Substitutions in a minibinder directed at tubulin-specific chaperone A

The target is tubulin-specific chaperone A, with the sequence: MADPRVKQIKIKTGVVKRLTKEKVSYEKEVVKTEEKVEKMKEDKKDEYEIKKMIEVLQESKMMIPDTLKRLNNAYSDLENLLTKEEDLKETEEYKAGQTALEEAKAVMPSS

The starting binder has the sequence: SPFAEAVASIIRKHLSIIEAVARGDKSVDPDEEFNKLAESVEKNDFLFFIARRLRRITEKIIQ

In silico complex, binder last:
């Protein structure tokens, strides 16, 4: 009926896809929060309110390296699975996995 | 409200995952369920934010 290898490819592809989107989402939150902190300073908001917003900013910043660590692990896991299951290369699930890896690579640092 | 119901649905789905793991139900794969949730809210930034944060909590509970 359902091939368990195809199911695993689909699940691991989903993990890579959502972590890719999460990293982008955190980066947008950091930029938005940085802008908000600067505007609060410009508007001379209460110092306590500014301090709380800086704490939100620092939390969001910390989520990026954690999300990258999780994405690296999910990327390697999916990449290994696709290498192992090359017989399935013509399936839609396999092709979606390859696309997810390429999209994830675009948001990962290259060094 | 429709928004409150959407949030409640997300919370209930995460509780369901915790309960399945707690009772040892091997037929439930948390990553498969998390993928379904992420997909269902991917076009709504706030619901995606809520689901993302609940997933992190749920993962710590079930590990």
């Amino acid at each position: 009926m359902a091939d368990p290898r195809v199911k695993q490819i689909k699940i691991k592809t989903g993990v890579v896809k959502r972590l890719t989107k999460e990293k982008v989402s955190y980066e947008k939150e950091v930029v938005k929060t940085e802008e908000k902190v600067e505007k609060m300073k410009e508007d001379k908001k209460d110092e306590y309110e500014i301090k709380k917003m800086i704490e939100v900013l620092q939390e969001s910043k910390m989520m990026i390296p954690d999300t990258l660590k999780r994405l690296n692990n999910a990327y390697s896991d999916l990449e290994n699975l696709l290498t192992k299951e090359e017989d399935l290369k013509e399936t839609e699930e396999y092709k979606a996995g390859q696309t997810a890896l390429e999209e994830a690579k675009a948001v990962m640092p290259s060094s | 409200s429709p928004f409150a119901e959407a949030v409640a649905s997300i919370i209930r789905k995460h509780l369901s995952i915790i309960e399945a793991v707690a009772r040892g139900d091997k037929s439930v794969d948390p990553d498969e369920e998390f993928n379904k949730l992420a997909e269902s809210v991917e076009k709504n930034d706030f619901l995606f934010f809520i689901a993302r944060r609940l997933r992190r909590i749920t993962e710590k509970i079930i590990q």

Nothing here has been measured: all structures and all effects on binding are a model's predictions.

(1) The first variant, D29P, alters a binder loop where Asp29 only grazes Gln8 and Ile11 of the target. It is expected to be a far weaker binder than the starting design, which remains the parent sequence. The model cannot place the variant with confidence. Such light contacts do not explain the loss, although proline may restrict the shape of the loop.

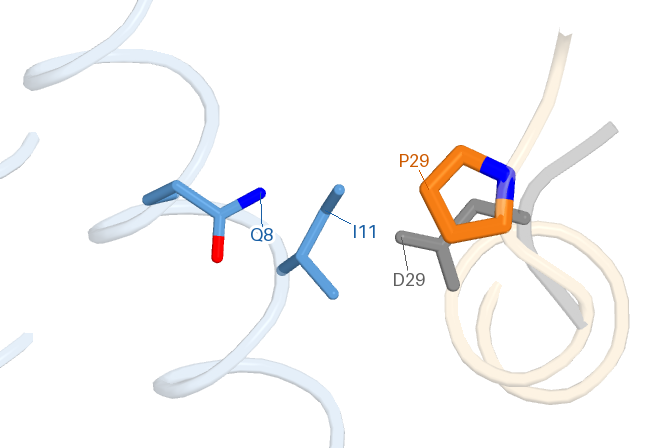
D29P laid onto the parent pose near target Gln8 and Ile11, with the old side chain gray, the new one orange and target residues blue. Only one of the repeated predictions is pictured each time, with dashes for its possible hydrogen bonds; the discussion ignores those that don't recur across predictions.

(2) E42Y replaces the binder's loop residue Glu42, which has a backbone hydrogen bond to target Lys21. A far weaker binder is expected, and the substitution is set aside. No reliable bound arrangement emerges. A backbone bond needs no particular side chain, so the difficulty may lie in fitting a bulky ring into this loop.

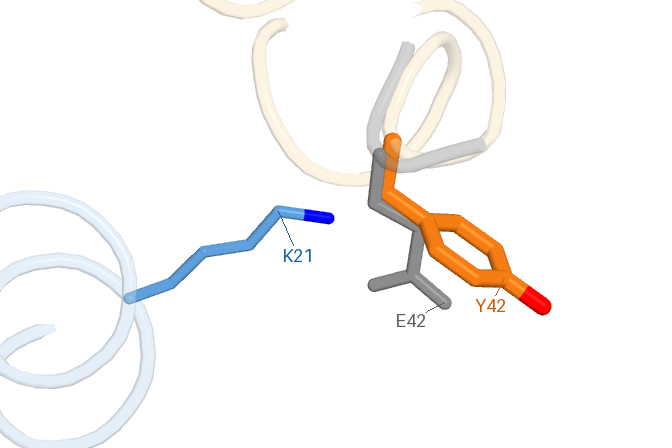
E42Y superimposed on the parent pose, beside target Lys21.

(3) R52A shortens Arg52 in the binder's third helix, which lies against target Glu22 and Tyr26, hydrogen-bonds to Ser25 and Tyr26, and forms a salt bridge with Glu29. The variant is expected to be a far stronger binder and becomes the parent sequence. Ala52 keeps only the Glu22 contact, but binder Phe49 and Arg53 now reach target Tyr26, and binder Phe34 meets target Arg18. The long arginine, for all its polar bonds, probably keeps the helices from settling closely together.

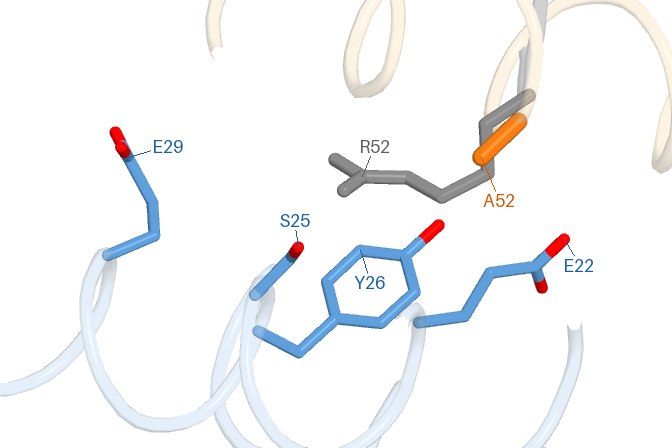
R52A with target Glu22, Ser25, Tyr26 and Glu29.

(4) D29Y puts an aromatic ring in place of binder Asp29, at the fringe of target Gln8 and Ile11. Predicted binding is far weaker, so the parent sequence stands. The complex is too uncertain for new contacts to be assigned. Tyrosine lacks proline's backbone constraint, which suggests that the loss of aspartate itself matters.

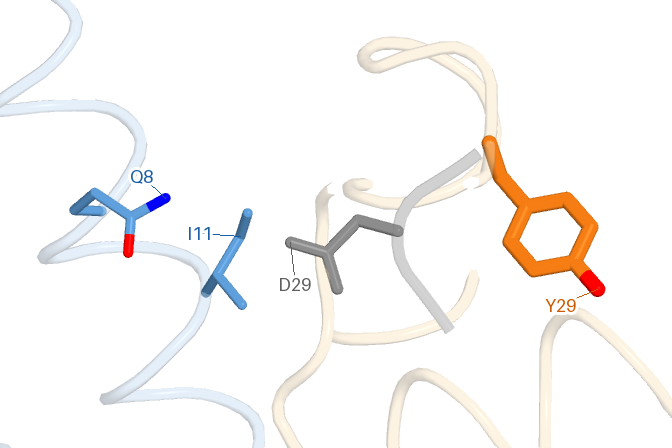
D29Y overlaid on the parent pose, near target Gln8 and Ile11.

(5) In the binder's second helix, D31L removes an aspartate that rests on target Val15 and forms a salt bridge with Arg18. This variant is expected to be a weaker binder and is not kept. Leu31 lies against target Ile11 instead, while binder Phe34 loses its packing on Arg18 and binder Arg56 its packing on target Thr67. The new hydrophobic contact apparently fails to repay the lost charge pair and packing.

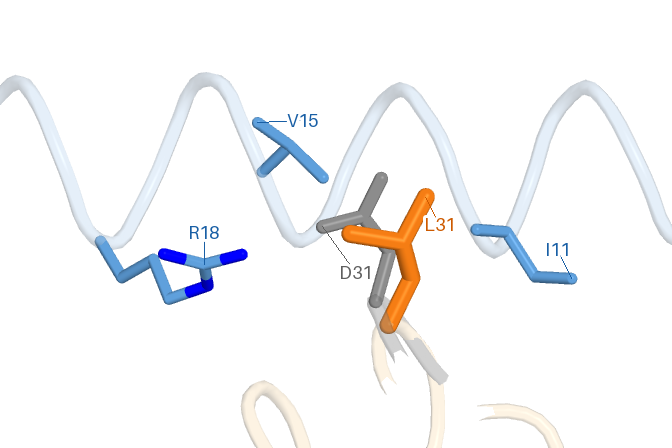
D31L with target Ile11, Val15 and Arg18.

(6) R55T/R56S changes two arginines in the binder's third helix. Arg55 pairs with target Glu22 and lies against Arg18; Arg56 pairs with target Glu22 and Asp66, contacts Met63 and Arg70, and both touches and hydrogen-bonds to Thr67. The expected result is a stronger binder, and both substitutions are carried forward. Thr55 and Ser56 make only glancing contacts, but binder Asn35 gains packing on target Val15, as does binder Arg53 on Met63. Relief of crowding and of repulsion from Arg18 and Arg70 may outweigh the lost salt bridges, though neither substitution can be credited separately.

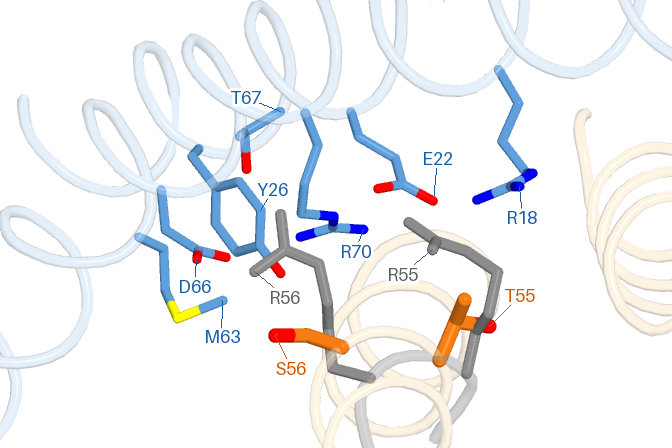
R55T/R56S with target Arg18, Glu22, Tyr26, Met63, Asp66, Thr67 and Arg70.

(7) F49L exchanges binder Phe49, which sits against target Tyr26 and Glu29, for a smaller hydrophobic residue. Expected to be a stronger binder, this variant becomes the parent sequence. Leu49 keeps both contacts and adds target Ser25. Binder Ala52 now reaches Tyr26, and binder Arg53 gains a backbone hydrogen bond to Tyr26 and a salt bridge with Glu29, while leaving target Met63. The bridge from binder Asp31 to target Arg18 also disappears. Removing the ring plausibly lets the third helix sit more snugly around Tyr26.

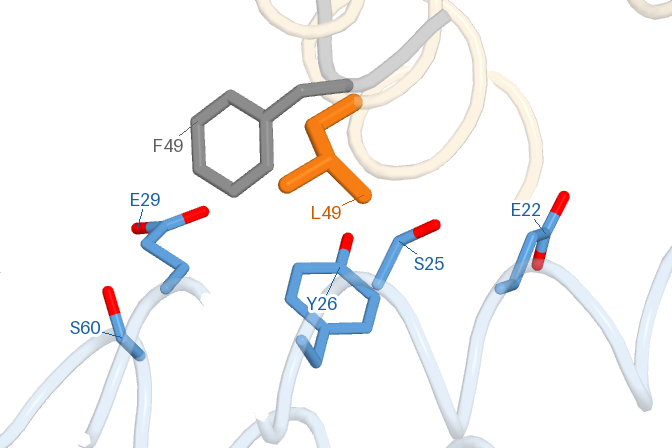
F49L with target Glu22, Ser25, Tyr26, Glu29 and Ser60.

(8) T55G removes the side chain of binder Thr55, which brushes target Arg18 and Arg70. Binding is expected to be about the same, and threonine is retained. Gly55 has only a faint contact with Arg70, suggesting that the threonine side chain contributes little.

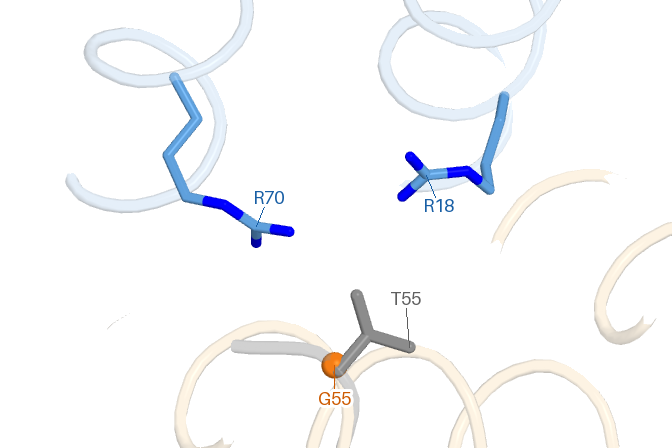
T55G with target Arg18 and Arg70.

(9) E32N/K60E alters binder Glu32, which pairs with target Lys7 and rests on Ile11, and binder Lys60, which pairs with target Asp66. Predicted binding is essentially unchanged, and the parent sequence is kept. Asn32 stays on Ile11 without the salt bridge, while Glu60 pairs with target Arg70. The Lys7 bridge may be dispensable, or its loss may be offset by the second substitution.

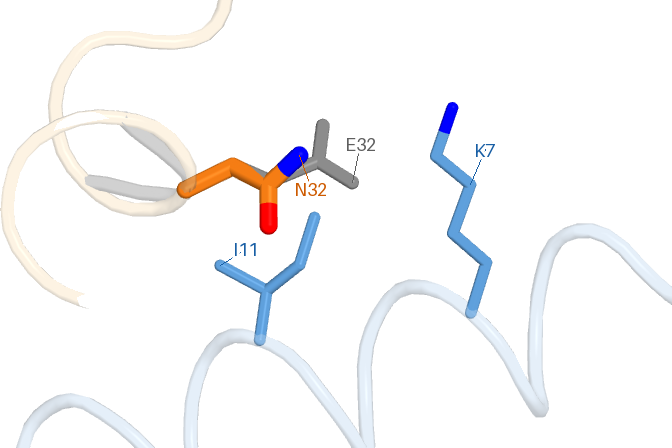
E32N with target Lys7 and Ile11.

(10) F48D/E59Y replaces binder Phe48, which lies across target Lys21, Glu22 and Ser25, and binder Glu59, the salt-bridge partner of target Arg70. The variant is expected to be a far weaker binder and is dropped. Asp48 pairs with Lys21, and Tyr59 leans on Arg70 and hydrogen-bonds to target Arg18. Binder Ala52 leaves target Tyr26, and binder Arg53 and Lys60 lose their bridges to target Glu59 and Asp66, respectively. Losing the broad phenylalanine surface may unseat the helix, but the tyrosine could also be responsible.

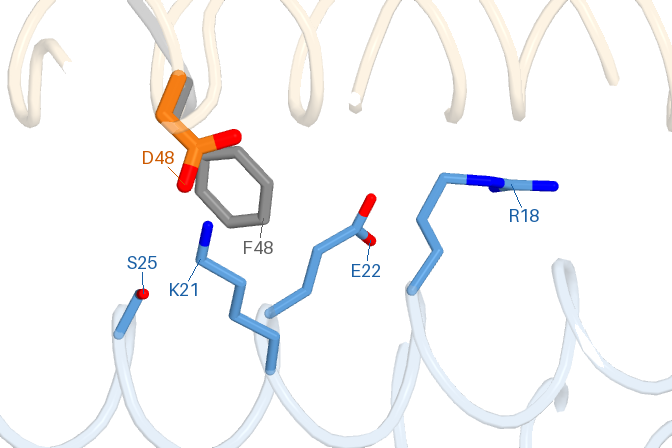
F48D with target Arg18, Lys21, Glu22 and Ser25.

(11) F48E/L49N makes two neighboring binder residues polar: Phe48, on target Lys21, Glu22 and Ser25, and Leu49, on Ser25, Tyr26 and Glu29. A weaker binder is expected, and neither substitution is adopted. Glu48 forms a salt bridge with Lys21, while Asn49 scarcely reaches Tyr26. Binder Ala52 loses its Tyr26 contact, and the backbone hydrogen bonds of binder Glu42 and Arg53 disappear. A charge pair seems a poor substitute for nonpolar packing here, although the two effects cannot be separated.

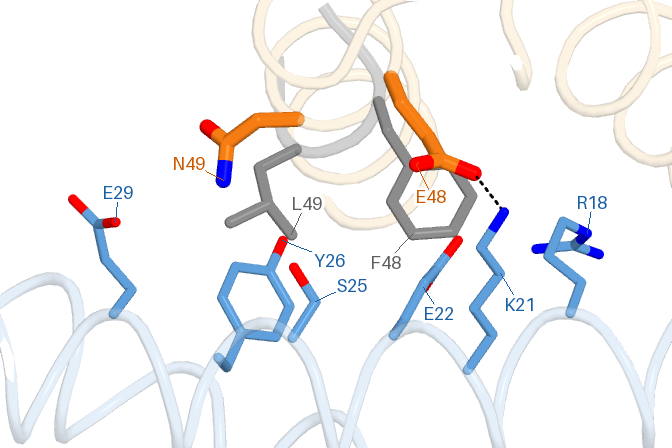
F48E/L49N with target Arg18, Lys21, Glu22, Ser25, Tyr26 and Glu29.

(12) D29V introduces a branched hydrophobic side chain at binder Asp29, which lightly contacts target Gln8 and Ile11. It is expected to give a far weaker binder and is discarded. Again the model finds no dependable placement. Three unlike replacements thus behave alike, perhaps because aspartate stabilizes the turn into the second helix, as it often does at helix starts.

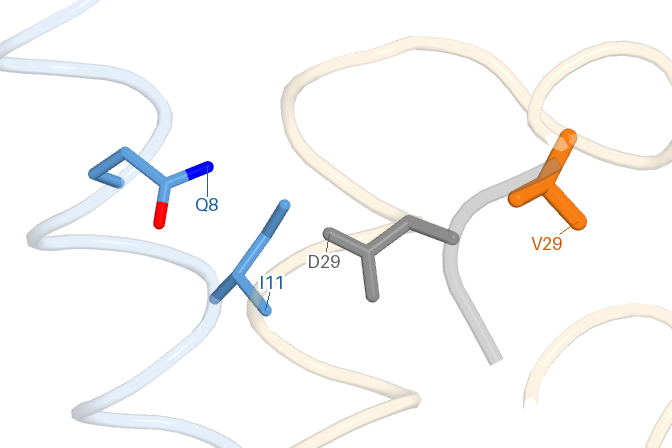
D29V laid onto the parent pose, near target Gln8 and Ile11.

(13) F34L/E42N changes binder Phe34, now in marginal contact with target Arg18, and binder Glu42, which has both a backbone hydrogen bond and a salt bridge to target Lys21. The variant is expected to bind about as well as the parent sequence, which stays in place. Leu34 remains marginal, Asn42 preserves only the backbone bond, and binder Glu59 gains a bridge to Arg18. Position 42 therefore appears able to accept a compact polar residue without a charge.

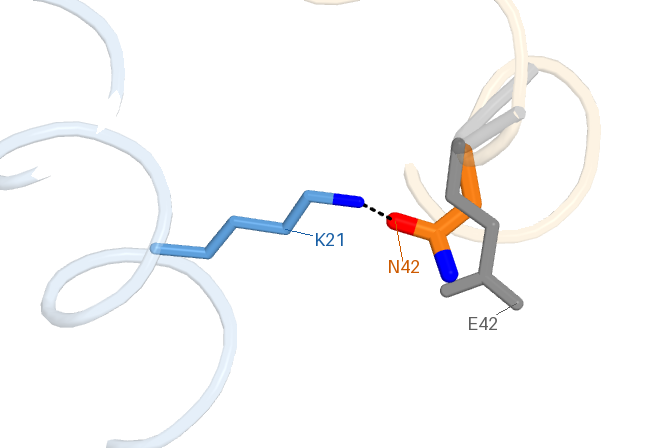
E42N with target Lys21.

(14) L49D places a carboxylate where binder Leu49 meets target Ser25, Tyr26 and Glu29. The prediction is a weaker binder, so leucine stays. Asp49 hydrogen-bonds to Ser25 but lies close to the like-charged Glu29. Binder Ala52 comes off Tyr26, and binder Arg53 loses its backbone bond to Tyr26 and its bridge to target Glu59. Repulsion probably disturbs this whole stretch of the helix.

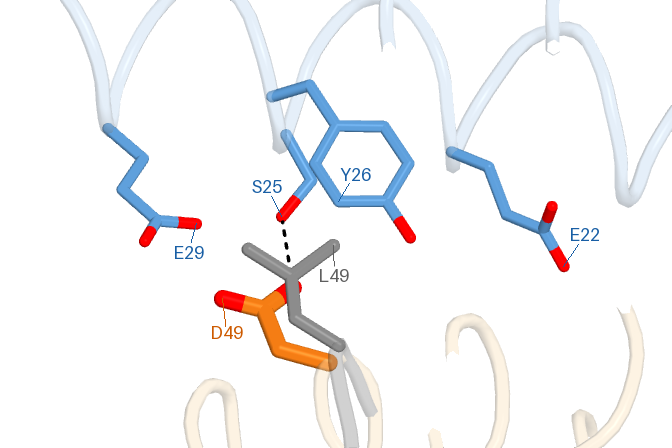
L49D with target Glu22, Ser25, Tyr26 and Glu29.

(15) K60E, on its own, reverses the charge of binder Lys60, the partner of target Asp66. No appreciable change in binding is expected, and lysine is kept. Glu60 pairs with target Arg70, while binder Arg53 loses its bridge to target Glu29. With an acid and a base both within reach, position 60 can apparently use either charge.

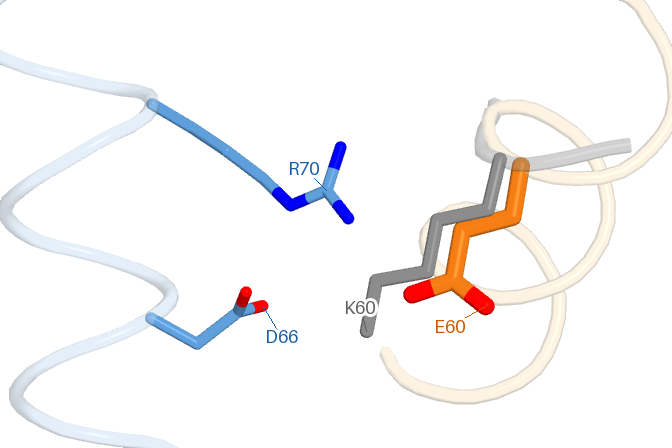
K60E with target Asp66 and Arg70.

(16) N35Q/L49Q lengthens binder Asn35 and makes binder Leu49 polar. Asn35 hydrogen-bonds to the target backbone at Ile11 and Val15 and to Arg18, and nestles against Gly14 and Val15; Leu49 covers target Ser25, Tyr26 and Glu29. This variant is expected to be a far weaker binder and is not carried forward. Gln35 retains only the Gly14 contact, while Gln49 hydrogen-bonds to Ser25 and touches Glu29. Binder Phe34 and Glu59 gain contacts with target arginines, but binder Glu32 loses its salt bridge and Glu42 its backbone bond. The longer amide at position 35 likely misses a precise hydrogen-bonding geometry, though Gln49 may share the blame.

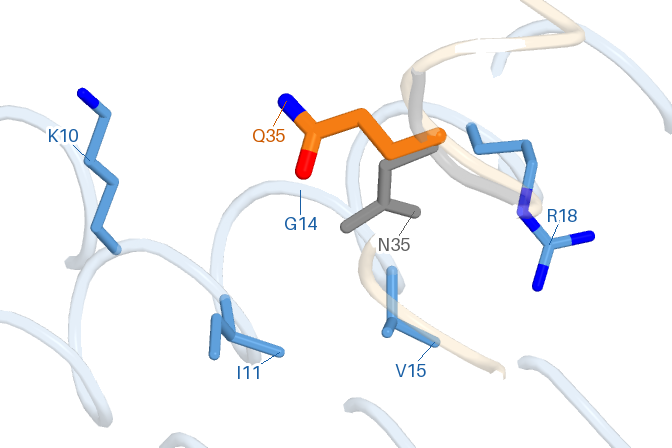
N35Q with target Lys10, Ile11, Gly14, Val15 and Arg18.

(17) D31W/E32D alters binder Asp31, now resting only on target Val15, and binder Glu32, which engages target Lys7 and Ile11. Expected binding is comparable, and the parent sequence is unchanged. Trp31 skims target Ile11, Val15 and Arg18, and Asp32 keeps only Ile11. Binder Glu59 gains a bridge to Arg18 as binder Arg53 loses one to target Glu29. The contrast with D31L may arise because Asp31 no longer has a salt bridge to lose.

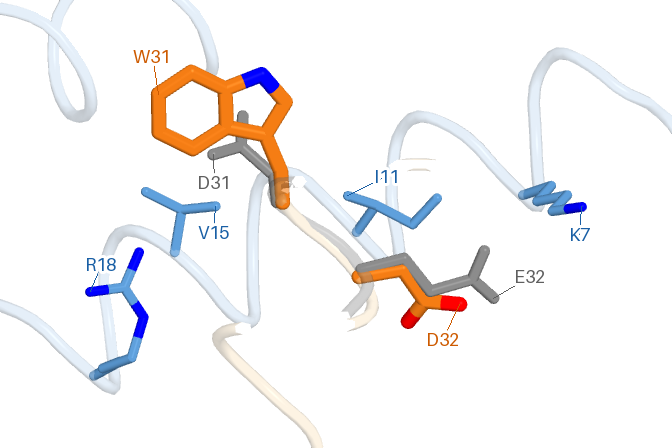
D31W/E32D with target Lys7, Ile11, Val15 and Arg18.

(18) L49G strips away the side chain with which binder Leu49 contacts target Ser25, Tyr26 and Glu29. The variant is expected to be a binder of similar strength, and leucine is retained. Gly49 hardly meets Tyr26, so the contacts do not account for this tolerance. Avoiding bulk and negative charge may matter more here than leucine's own packing.

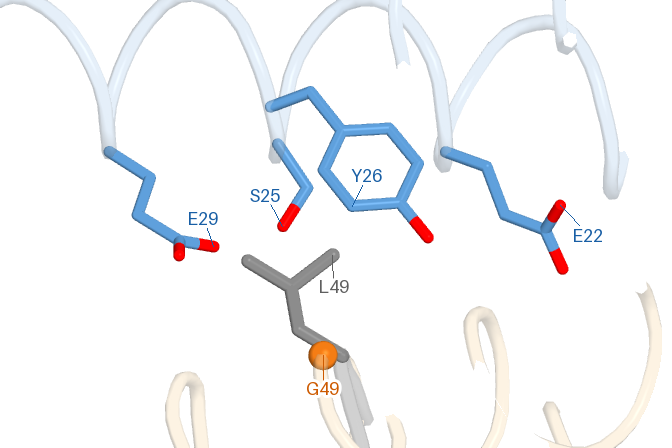
L49G with target Glu22, Ser25, Tyr26 and Glu29.

The best design of the series carries F49L/R52A/R55T/R56S and is expected to be a far stronger binder than the starting design, with a confidently modelled interface. Its sequence is: SPFAEAVASIIRKHLSIIEAVARGDKSVDPDEEFNKLAESVEKNDFLFLIAARLTSITEKIIQ

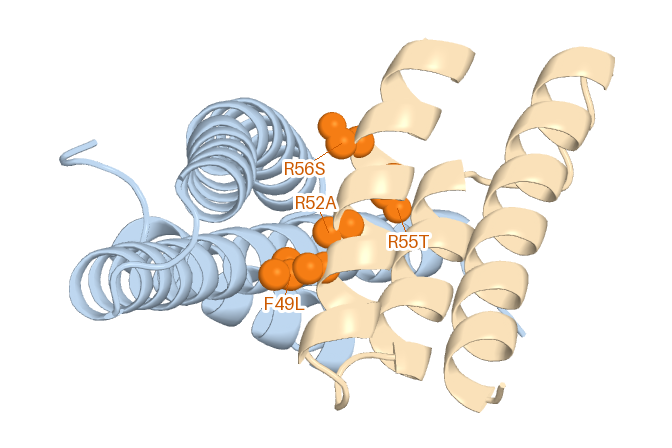
The final complex, with the target pale blue, the binder pale orange and the side chains of F49L/R52A/R55T/R56S as orange spheres.

The predictions favor a binder whose third helix can lie close to target Glu22, Ser25 and Tyr26. This means a small residue such as alanine at binder position 52, and leucine or even glycine at 49 in preference to phenylalanine or aspartate. Binder Arg53 then engages target Tyr26, Glu29 and Glu59 in the final model. Short, neutral residues at binder positions 55 and 56 are jointly preferred to arginines, which face the like charges of target Arg18 and Arg70.

Binder Phe48 appears to supply important nonpolar packing, and Asn35 a short amide matched to the target backbone, although both were changed only alongside other positions. In the binder's loops, the predictions favor keeping Asp29 despite its slight contacts, and glutamate or asparagine over tyrosine at 42. The peripheral salt bridges of binder Glu32 and Lys60 seem more negotiable. The main things to avoid are long basic side chains at 52, 55 and 56, an acid at 49 beside target Glu29, and the assumption that a residue with many contacts must be helping.